# Fitting an antibody Fv to a bS18 acetyltransferase

The target, [ribosomal protein bS18]-alanine N-acetyltransferase from Myxococcia: MTHHDLPKVMDIQRVAFTNPWSFDMVQKELTQEWSTVLLVEEDGPGGVEVRGFSIFWLVTDEMHLLNVAIDHAHRRRGLGRLVIEASLEKARAHKCRIATLEVRRSNDAAIALYGSLGFRAVGMRPAYYTDNREDAVVMIKDF

The starting Fv, heavy chain (HC) and light chain (LC): VH: QVQLVQSGAEVKKPGSSVKVSCKVSGGFIRYYYFNWVRQAPGQGLEWMGRIKLSSGRTNYAQKFQGRVTITADESTSTAYMELSSLRSEDTAVYYCARQLLRQGFDIWGQGTMVTVSS VL: DIQMTQSPSSLSASVGDRVTITCQASQDVRYLLNWYQHKPGKAPNLLISDASNLQTGVPSRFSGSGSGTHFTFTISSLQPEDIATYYCQHNLFGPPPTFGQGTKLEIK

Folding the sequences together gives this model.
């Protein structure tokens, strides 16, 4: 991802989340060596179009998946699974031993998706999400 | 119920070394780091270093680099901290504490008093 | 290393008072800031993780807020059992997870 992709990523952020990351927060990820923003792109009539993204850290032997979103208009096409699988392959290439994430306790669909990719629940963070004080499930995948 | 049980108090002479153990009982520890933190009399908490028990990967505070060695024995679920070239200012209570990933240090050992005196 | 500076270094308050302690980080630590309570003769006790997440079993009078470099810890109504020294600690992955110098809290 480059700076030119930020507007498209921000459009997806604003629709996908009730408490989206700010432009400045996403921009900071582009400048940190341990951080990666991975895009889901498709060829279209007007050129390449961004359909989704992931934001993750590769730190020592751990991958931390921080944020994943797919353009609402293009959901239920398996793109979420695709970007997470691609992100996990980046972590495998980096020689990570585990991947970890936090997910809303109420997000049964995402929890099921992560489970199908080899993540399992290992803990809970009470009132983790500030918008509604929802708990987070902490999930880990071993590579 | 997970507990961290440390070895007993020690009295050491200046210039010697001390090795404190921290045994985990009652739980699975695969994803945990084990941190060593000390508190000298009248002072605050001071982080010394950590180890991931399953891999042996370590990190040390710059102040202790070269004097501290943190090791682990996964088969006995025990972490060790060795501090060499002891001085009187190393007199402190030494704690081990567990940490899951990016989370805080949620369970602590009971502490080990190390006294350095001539 | 990231320096953590607490204010005040000590304070006295009466039962029922609102107590506020601040913590300043020398670098941006995002939300990765923890608060501990340490009573004499006991191991430290984690109260708050990630700036504001209250640990299981911790009374609701304790709270935390802030991000980046400035953080606040509050006891809404001080109780006698809250006599302790309180520490902030960053947990930004990479740099050593250093503690603040501590704030000693006493009851008048």
């Amino acid at each position: 991802m480059t700076h030119h992709d930020l507007p498209k990523v921000m459009d997806i952020q604003r629709v996908a989340f009730t408490n989206p990351w700010s432009f400045d927060m996403v921009q900071k990820e582009l400048t940190q060596e341990w951080s990666t923003v991975l895009l889901v792109e498709e060829d279209g009539p007007g050129g390449v179009e961004v359909r989704g993204f992931s934001i993750f850290w590769l730190v020592t032997d751990e991958m931390h998946l921080l944020n994943v979103a797919i353009d609402h208009a293009h959901r239920r096409r398996g793109l979420g699974r695709l970007v997470i699988e691609a992100s996990l392959e980046k972590a495998r290439a980096h020689k990570c031993r585990i991947a970890t994430l936090e997910v809303r306790r109420s997000n049964d669909a995402a929890i099921a998706l992560y489970g199908s990719l080899g993540f399992r629940a290992v803990g809970m963070r009470p009132a983790y999400y500030t918008d509604n004080r929802e708990d987070a499930v902490v999930m880990i995948k071993d590579f | 119920q997970v507990q961290l049980v440390q070895s007993g108090a020690e009295v050491k002479k200046p210039g010697s070394s001390v090795k404190v153990s921290c045994k985990v009982s009652g739980g699975f520890i695969r994803y945990y780091y084990f941190n060593w933190v000390r508190q000298a009399p009248g002072q605050g908490l001071e982080w010394m270093g950590r180890i991931k028990l399953s891999s042996g990967r370590t990190n040390y505070a710059q102040k202790f680099q070269g004097r501290v060695t943190i090791t682990a024995d996964e088969s006995t679920s025990t972490a060790y901290m060795e501090l060499s070239s002891l001085r009187s200012e190393d007199t402190a209570v030494y704690y081990c504490a567990r940490q899951l990933l990016r989370q805080g240090f949620d369970i602590w050992g009971q502490g080990t008093m190390v006294t350095v005196s001539s | 290393d990231i320096q953590m500076t607490q204010s005040p270094s000590s304070l006295s308050a009466s039962v029922g008072d609102r107590v506020t302690i601040t913590c300043q980080a020398s670098q941006d630590v995002r939300y990765l800031l923890n608060w501990y309570q340490h009573k004499p003769g006991k191991a430290p006790n984690l109260l708050i993780s990630d700036a504001s997440n209250l640990q299981t079993g911790v009374p609701s009078r304790f709270s935390g807020s802030g991000s980046g470099t400035h953080f606040t810890f509050t006891i809404s109504s001080l109780q006698p059992e809250d006599i302790a020294t309180y520490y902030c600690q960053h947990n930004l992955f990479g740099p050593p997870p250093t503690f603040g110098q501590g704030t000693k809290l006493e009851i008048k």

Numbering is sequential along each chain, and residues without HC or LC are the target's. The site lay mostly on strands, mixing hydrophobic Val59 and Ile140 with charged Glu62, Glu102, Arg125 and Asp142. A helix contributed Lys28 and Glu29, and a loop carried Thr60 and Asp61.

All structures and binding effects here were model predictions, so experiments might disagree. Each mutant was made from and compared with the working design, the best so far; swaps carried forward only where stated.

## The central strands

The first mutant combined HC arginine 102 to proline (CDR-H3) with LC arginine 30 to serine (CDR-L1). It showed greatly reduced predicted binding. HC Arg102 had hydrogen-bonded to His64 and salt-bridged Glu102, while LC Arg30 had paired with Glu29. Losing both charge pairs probably hurt, though the mutant could not be placed reliably.

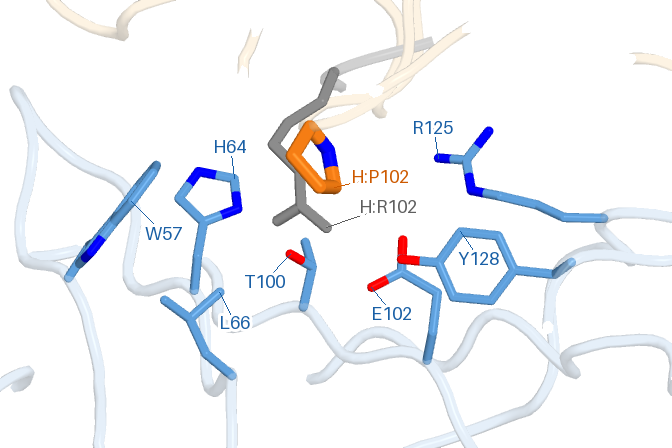
HC arginine 102 to proline near His64 and Glu102, with the old side chain gray, the new orange and target residues blue. Each close-up shows one of several predicted models, with close polar atoms joined by dashes; some don't hold up in repeat predictions, and the text doesn't count them.

Next came HC leucine 100 to phenylalanine (CDR-H3), LC leucine 54 to phenylalanine (CDR-L2) and LC phenylalanine 93 to proline (CDR-L3). One would expect this mutant to bind much more tightly, and it became the working design. HC Phe100 reached Val138 and Ile140, where leucine had made no lasting contact. LC Pro93 nestled against Trp34, Trp57 and Val59, whereas phenylalanine had met only Val59. LC Phe54 had no steady partner. Better hydrophobic coverage plausibly helped, but no swap was isolated.

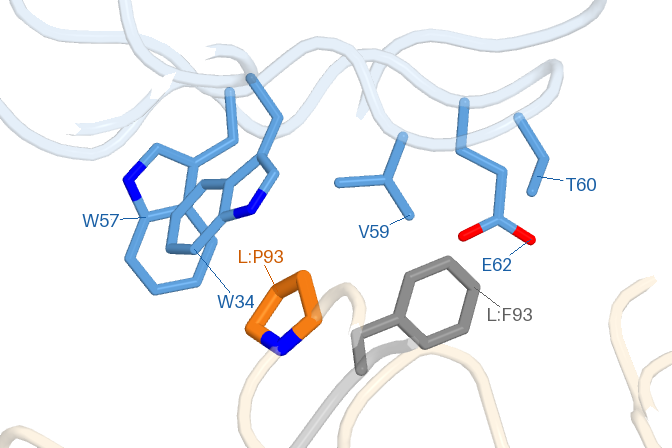
LC phenylalanine 93 to proline beside Trp34, Trp57 and Val59.

With HC lysine 52 to tryptophan (CDR-H2) and HC leucine 101 to lysine (CDR-H3), the modelled interaction suffered badly. No trustworthy structure emerged. The swaps removed the lysine bridging Asp61 and Glu62, and may have buried a charge where leucine had rested against Thr100.

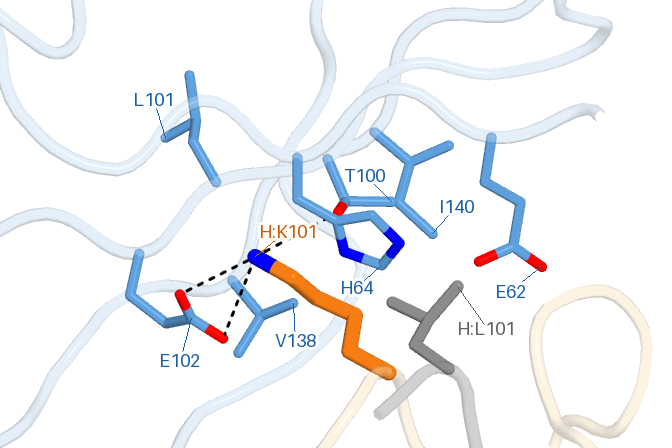
HC leucine 101 to lysine near Thr100 and Ile140.

A mutant with HC tyrosine 31 to glycine (CDR-H1), HC arginine 57 to glutamate (CDR-H2) and LC asparagine 53 to arginine (CDR-L2) showed far weaker computed binding. Its placement was uncertain. The tyrosine had covered Ile98 and Ile140 and hydrogen-bonded to Arg120 and Asp142, none of which glycine could replace. The new glutamate and arginine may also have been repelled by Asp61 and Arg125, respectively.

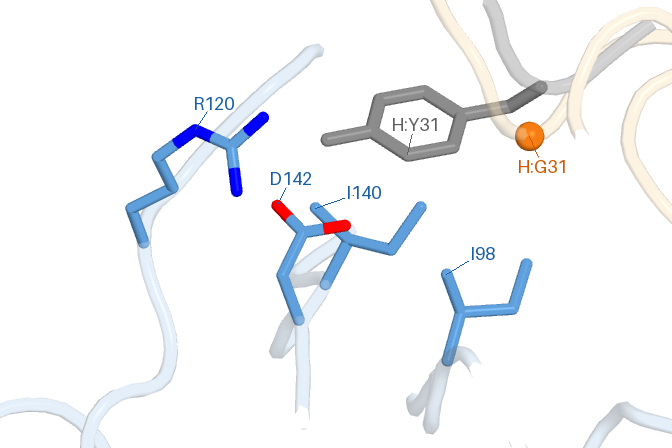
HC tyrosine 31 to glycine near Ile98, Arg120, Ile140 and Asp142.

After HC arginine 102 to lysine, HC glutamine 103 to lysine (CDR-H3) and LC aspartate 50 to isoleucine (CDR-L2), one would expect much weaker binding. There was no dependable structure to inspect. Arg125, however, had lain against the glutamine and paired with the aspartate, so removing its counter-charge while adding a lysine nearby was probably costly.

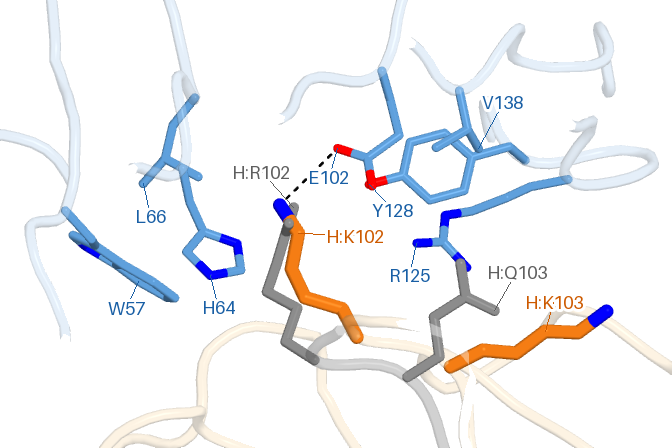
HC arginine 102 and HC glutamine 103, each to lysine, near Glu102 and Arg125.

## The Thr60 loop and the helix

With HC tyrosine 33 to glycine (CDR-H1) and LC arginine 30 to lysine, the predicted interaction suffered. The lysine kept the Glu29 salt bridge and added contact with Trp57. The glycine, which gave up packing and a hydrogen bond with Glu62, was the likelier cause.

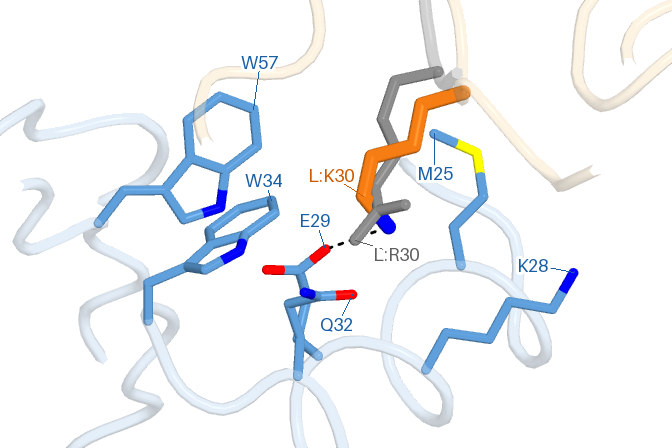
LC arginine 30 to lysine near Glu29 and Trp57.

The mutant pairing HC arginine 57 to isoleucine with LC proline 97 to isoleucine (CDR-L3) showed improved predicted binding and became the working design. HC Ile57 lay against Asp61 as well as Thr60, the arginine's partner. New hydrogen bonds joined HC Tyr33 to Thr60 and HC Ser55 to Asp61, suggesting a snugger fit around the loop. Neither residue at LC 97 made steady contact, so any contribution there was presumably indirect.

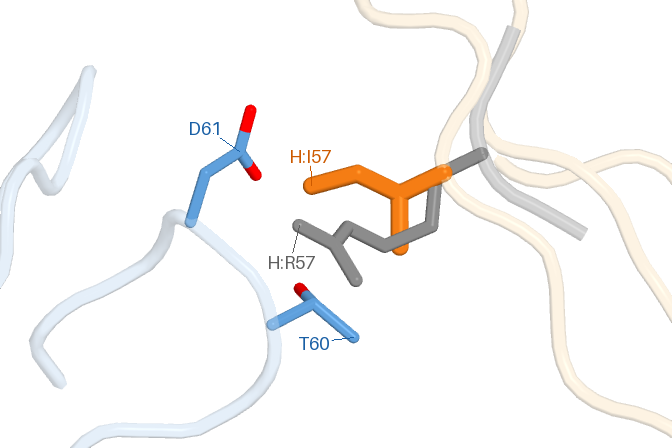
HC arginine 57 to isoleucine beside Thr60 and Asp61.

One would expect the mutant with HC arginine 102 to proline and LC proline 93 to phenylalanine to bind far more weakly. HC Pro102 touched Trp57 but abandoned His64 and Glu102. LC Phe93 kept proline's hydrophobic neighbors but lost a backbone hydrogen bond to Trp34. Nonpolar contact apparently could not replace these polar links.

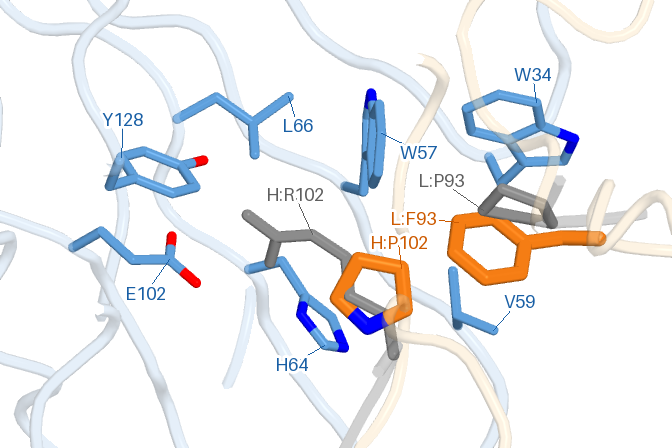
LC proline 93 to phenylalanine and HC arginine 102 to proline near Trp34, Trp57 and His64.

With HC arginine 50 to tyrosine (CDR-H2), HC isoleucine 57 to valine and HC leucine 101 to isoleucine, the computed interaction suffered. HC 50 stayed marginal, the shorter valine lost Asp61, and HC Ile101 traded Thr100 and Ile140 for Glu62. Length and branching seemed to matter even among similar side chains.

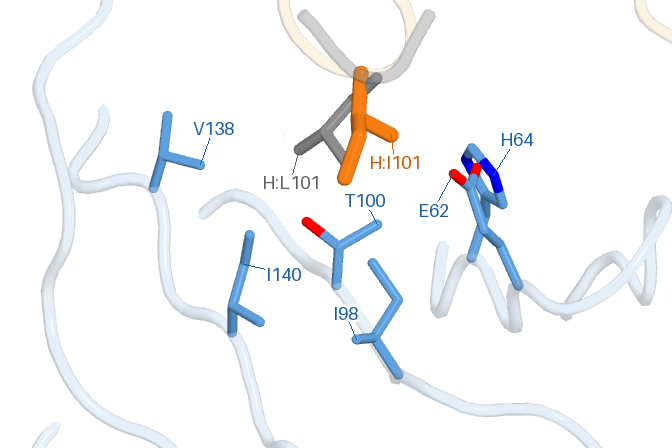
HC leucine 101 to isoleucine near Glu62, Thr100 and Ile140.

The mutant carrying HC lysine 52 to aspartate and LC arginine 30 to tyrosine showed sharply reduced modelled binding. Aspartate set a negative charge beside Asp61 and Glu62, likely turning attraction into repulsion. The tyrosine leaned on Lys28 and Glu29 but could not form arginine's salt bridge.

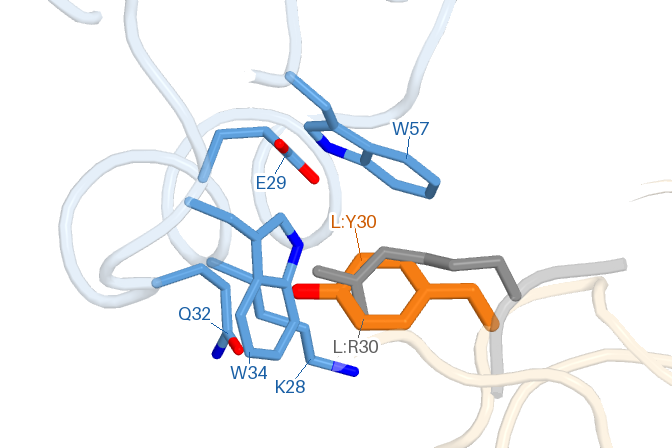
LC arginine 30 to tyrosine beside Lys28 and Glu29.

## The Ile140 patch and the surrounding rim

From HC tyrosine 31 to aspartate plus HC isoleucine 57 to serine, one would expect weaker binding. Aspartate only grazed Ile98 and Ile140 and lost the hydrogen bonds to Arg120 and Asp142, while serine scarcely reached Thr60. Both looked too small and polar to fill the vacated space.

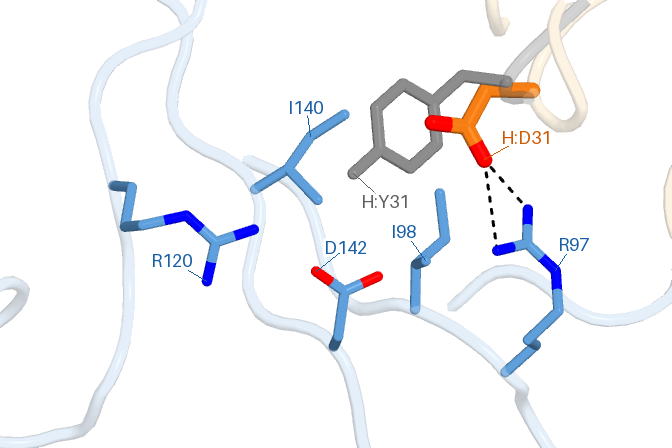
HC tyrosine 31 to aspartate near Ile98, Ile140 and Asp142.

With HC serine 55 to lysine (CDR-H2) and LC glycine 94 to tyrosine (CDR-L3), the predicted interaction was essentially unaffected, and neither swap was kept. Where glycine had brushed Trp34, tyrosine covered Trp34 and Val59 and hydrogen-bonded to the Thr60 backbone. The lysine lost serine's bond to Asp61 and brought positive charge near Arg97. Gains and losses may have cancelled.

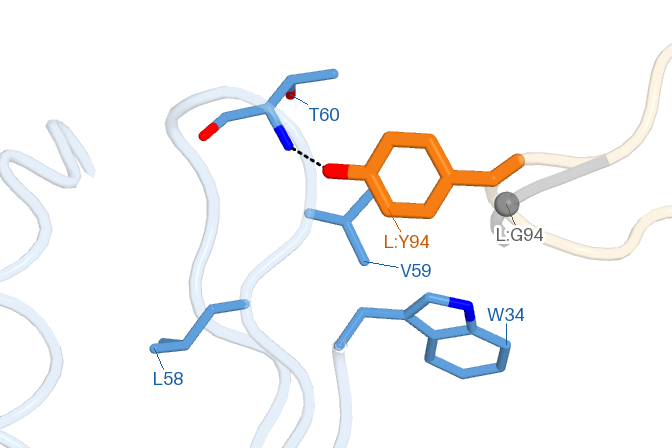
LC glycine 94 to tyrosine near Trp34, Val59 and Thr60.

The mutant joining HC tyrosine 31 to glycine with HC serine 55 to asparagine showed much poorer computed binding. Asparagine preserved the Asp61 hydrogen bond, though not the Arg97 contact. Glycine retained only a glancing touch on Ile98, making the missing ring and hydroxyl the main suspects.

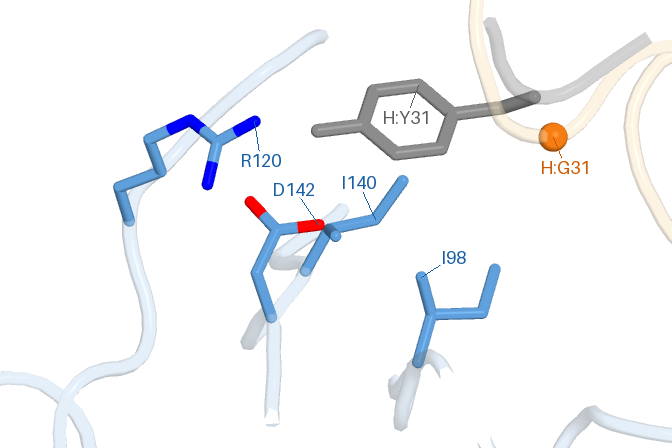
HC tyrosine 31 to glycine opposite Ile98, Arg120 and Asp142.

For HC phenylalanine 100 to valine with the CDR-L1 swaps LC aspartate 28 to tryptophan and LC tyrosine 31 to methionine, one would expect looser binding. Both new LC residues reached Met25, but aspartate's salt bridge to Lys28 disappeared. Valine lost phenylalanine's by then faint contacts around Ile140, and HC Tyr31 lost its hydrogen bonds. The added packing apparently did not compensate.

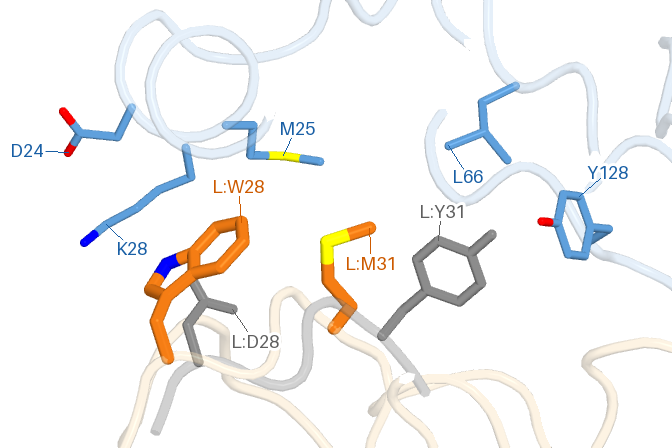
LC aspartate 28 to tryptophan and LC tyrosine 31 to methionine near Met25 and Lys28.

With HC tyrosine 31 to leucine and LC leucine 32 to asparagine (CDR-L1), the modelled interaction suffered. HC Leu31 kept Ile140 but had no hydroxyl for Arg120 or Asp142, suggesting that hydrophobicity alone was insufficient. LC Asn32 still met Trp57, though with a more polar surface.

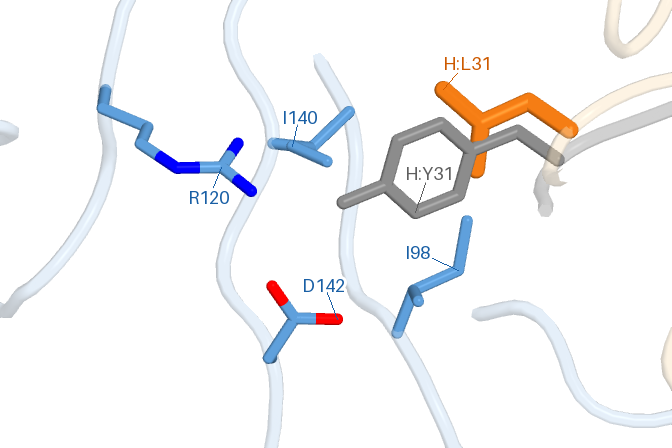
HC tyrosine 31 to leucine near Arg120, Ile140 and Asp142.

The mutant with HC serine 54 to threonine (CDR-H2) and LC leucine 32 to histidine showed reduced predicted binding. Threonine kept the backbone hydrogen bond to Arg97, and histidine stayed against Trp57. LC Arg30 left Trp57 while LC Pro95 gained Trp34, so the contacts offered no clear explanation.

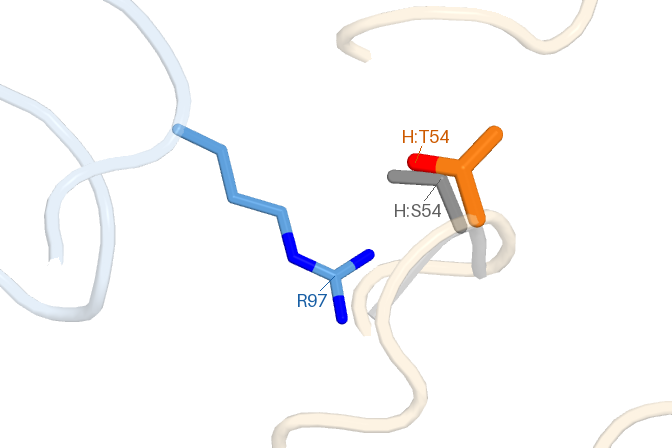
HC serine 54 to threonine beside Arg97.

With HC isoleucine 57 to arginine and LC asparagine 53 to histidine, one would expect a weaker hold on the target. Histidine settled against Tyr128, which asparagine had only skimmed. However, HC 57 lost Asp61 and HC Tyr33 lost Thr60, consistent with isoleucine suiting that loop better.

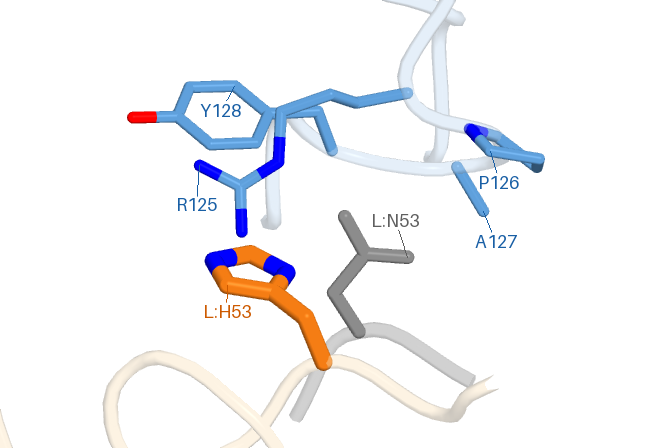
LC asparagine 53 to histidine near Arg125 and Tyr128.

## The whole interface

The best design overall, predicted to bind far better than the start, carried HC Ile57, HC Phe100, LC Phe54, LC Pro93 and LC Ile97: VH: QVQLVQSGAEVKKPGSSVKVSCKVSGGFIRYYYFNWVRQAPGQGLEWMGRIKLSSGITNYAQKFQGRVTITADESTSTAYMELSSLRSEDTAVYYCARQFLRQGFDIWGQGTMVTVSS VL: DIQMTQSPSSLSASVGDRVTITCQASQDVRYLLNWYQHKPGKAPNLLISDASNFQTGVPSRFSGSGSGTHFTFTISSLQPEDIATYYCQHNLPGPPITFGQGTKLEIK

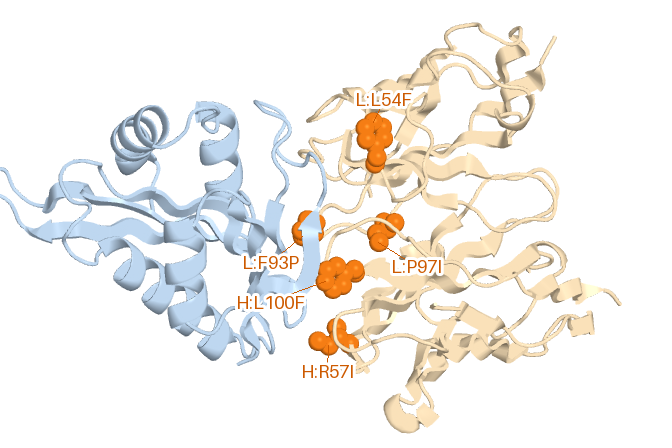
The final complex, target pale blue and Fv pale orange, with side chains changed from the start as orange spheres.

The predictions favored matched charges: HC Lys52 at Asp61 and Glu62, HC Arg102 at Glu102, LC Asp50 at Arg125, LC Asp28 at Lys28, and a positive LC 30 at Glu29. They favored tyrosines at HC 31 and HC 33, which both packed and hydrogen-bonded. For nonpolar fit, they preferred LC Pro93 against Trp34, Trp57 and Val59, HC Ile57 on the Thr60 loop, and HC Leu101 by Ile140, with HC Phe100 making lighter contact nearby.

They disfavored shrinking those tyrosines, trading salt bridges for bulk, and placing an acid beside Asp61 and Glu62. Because every mutant combined swaps, each single-position preference remained an inference.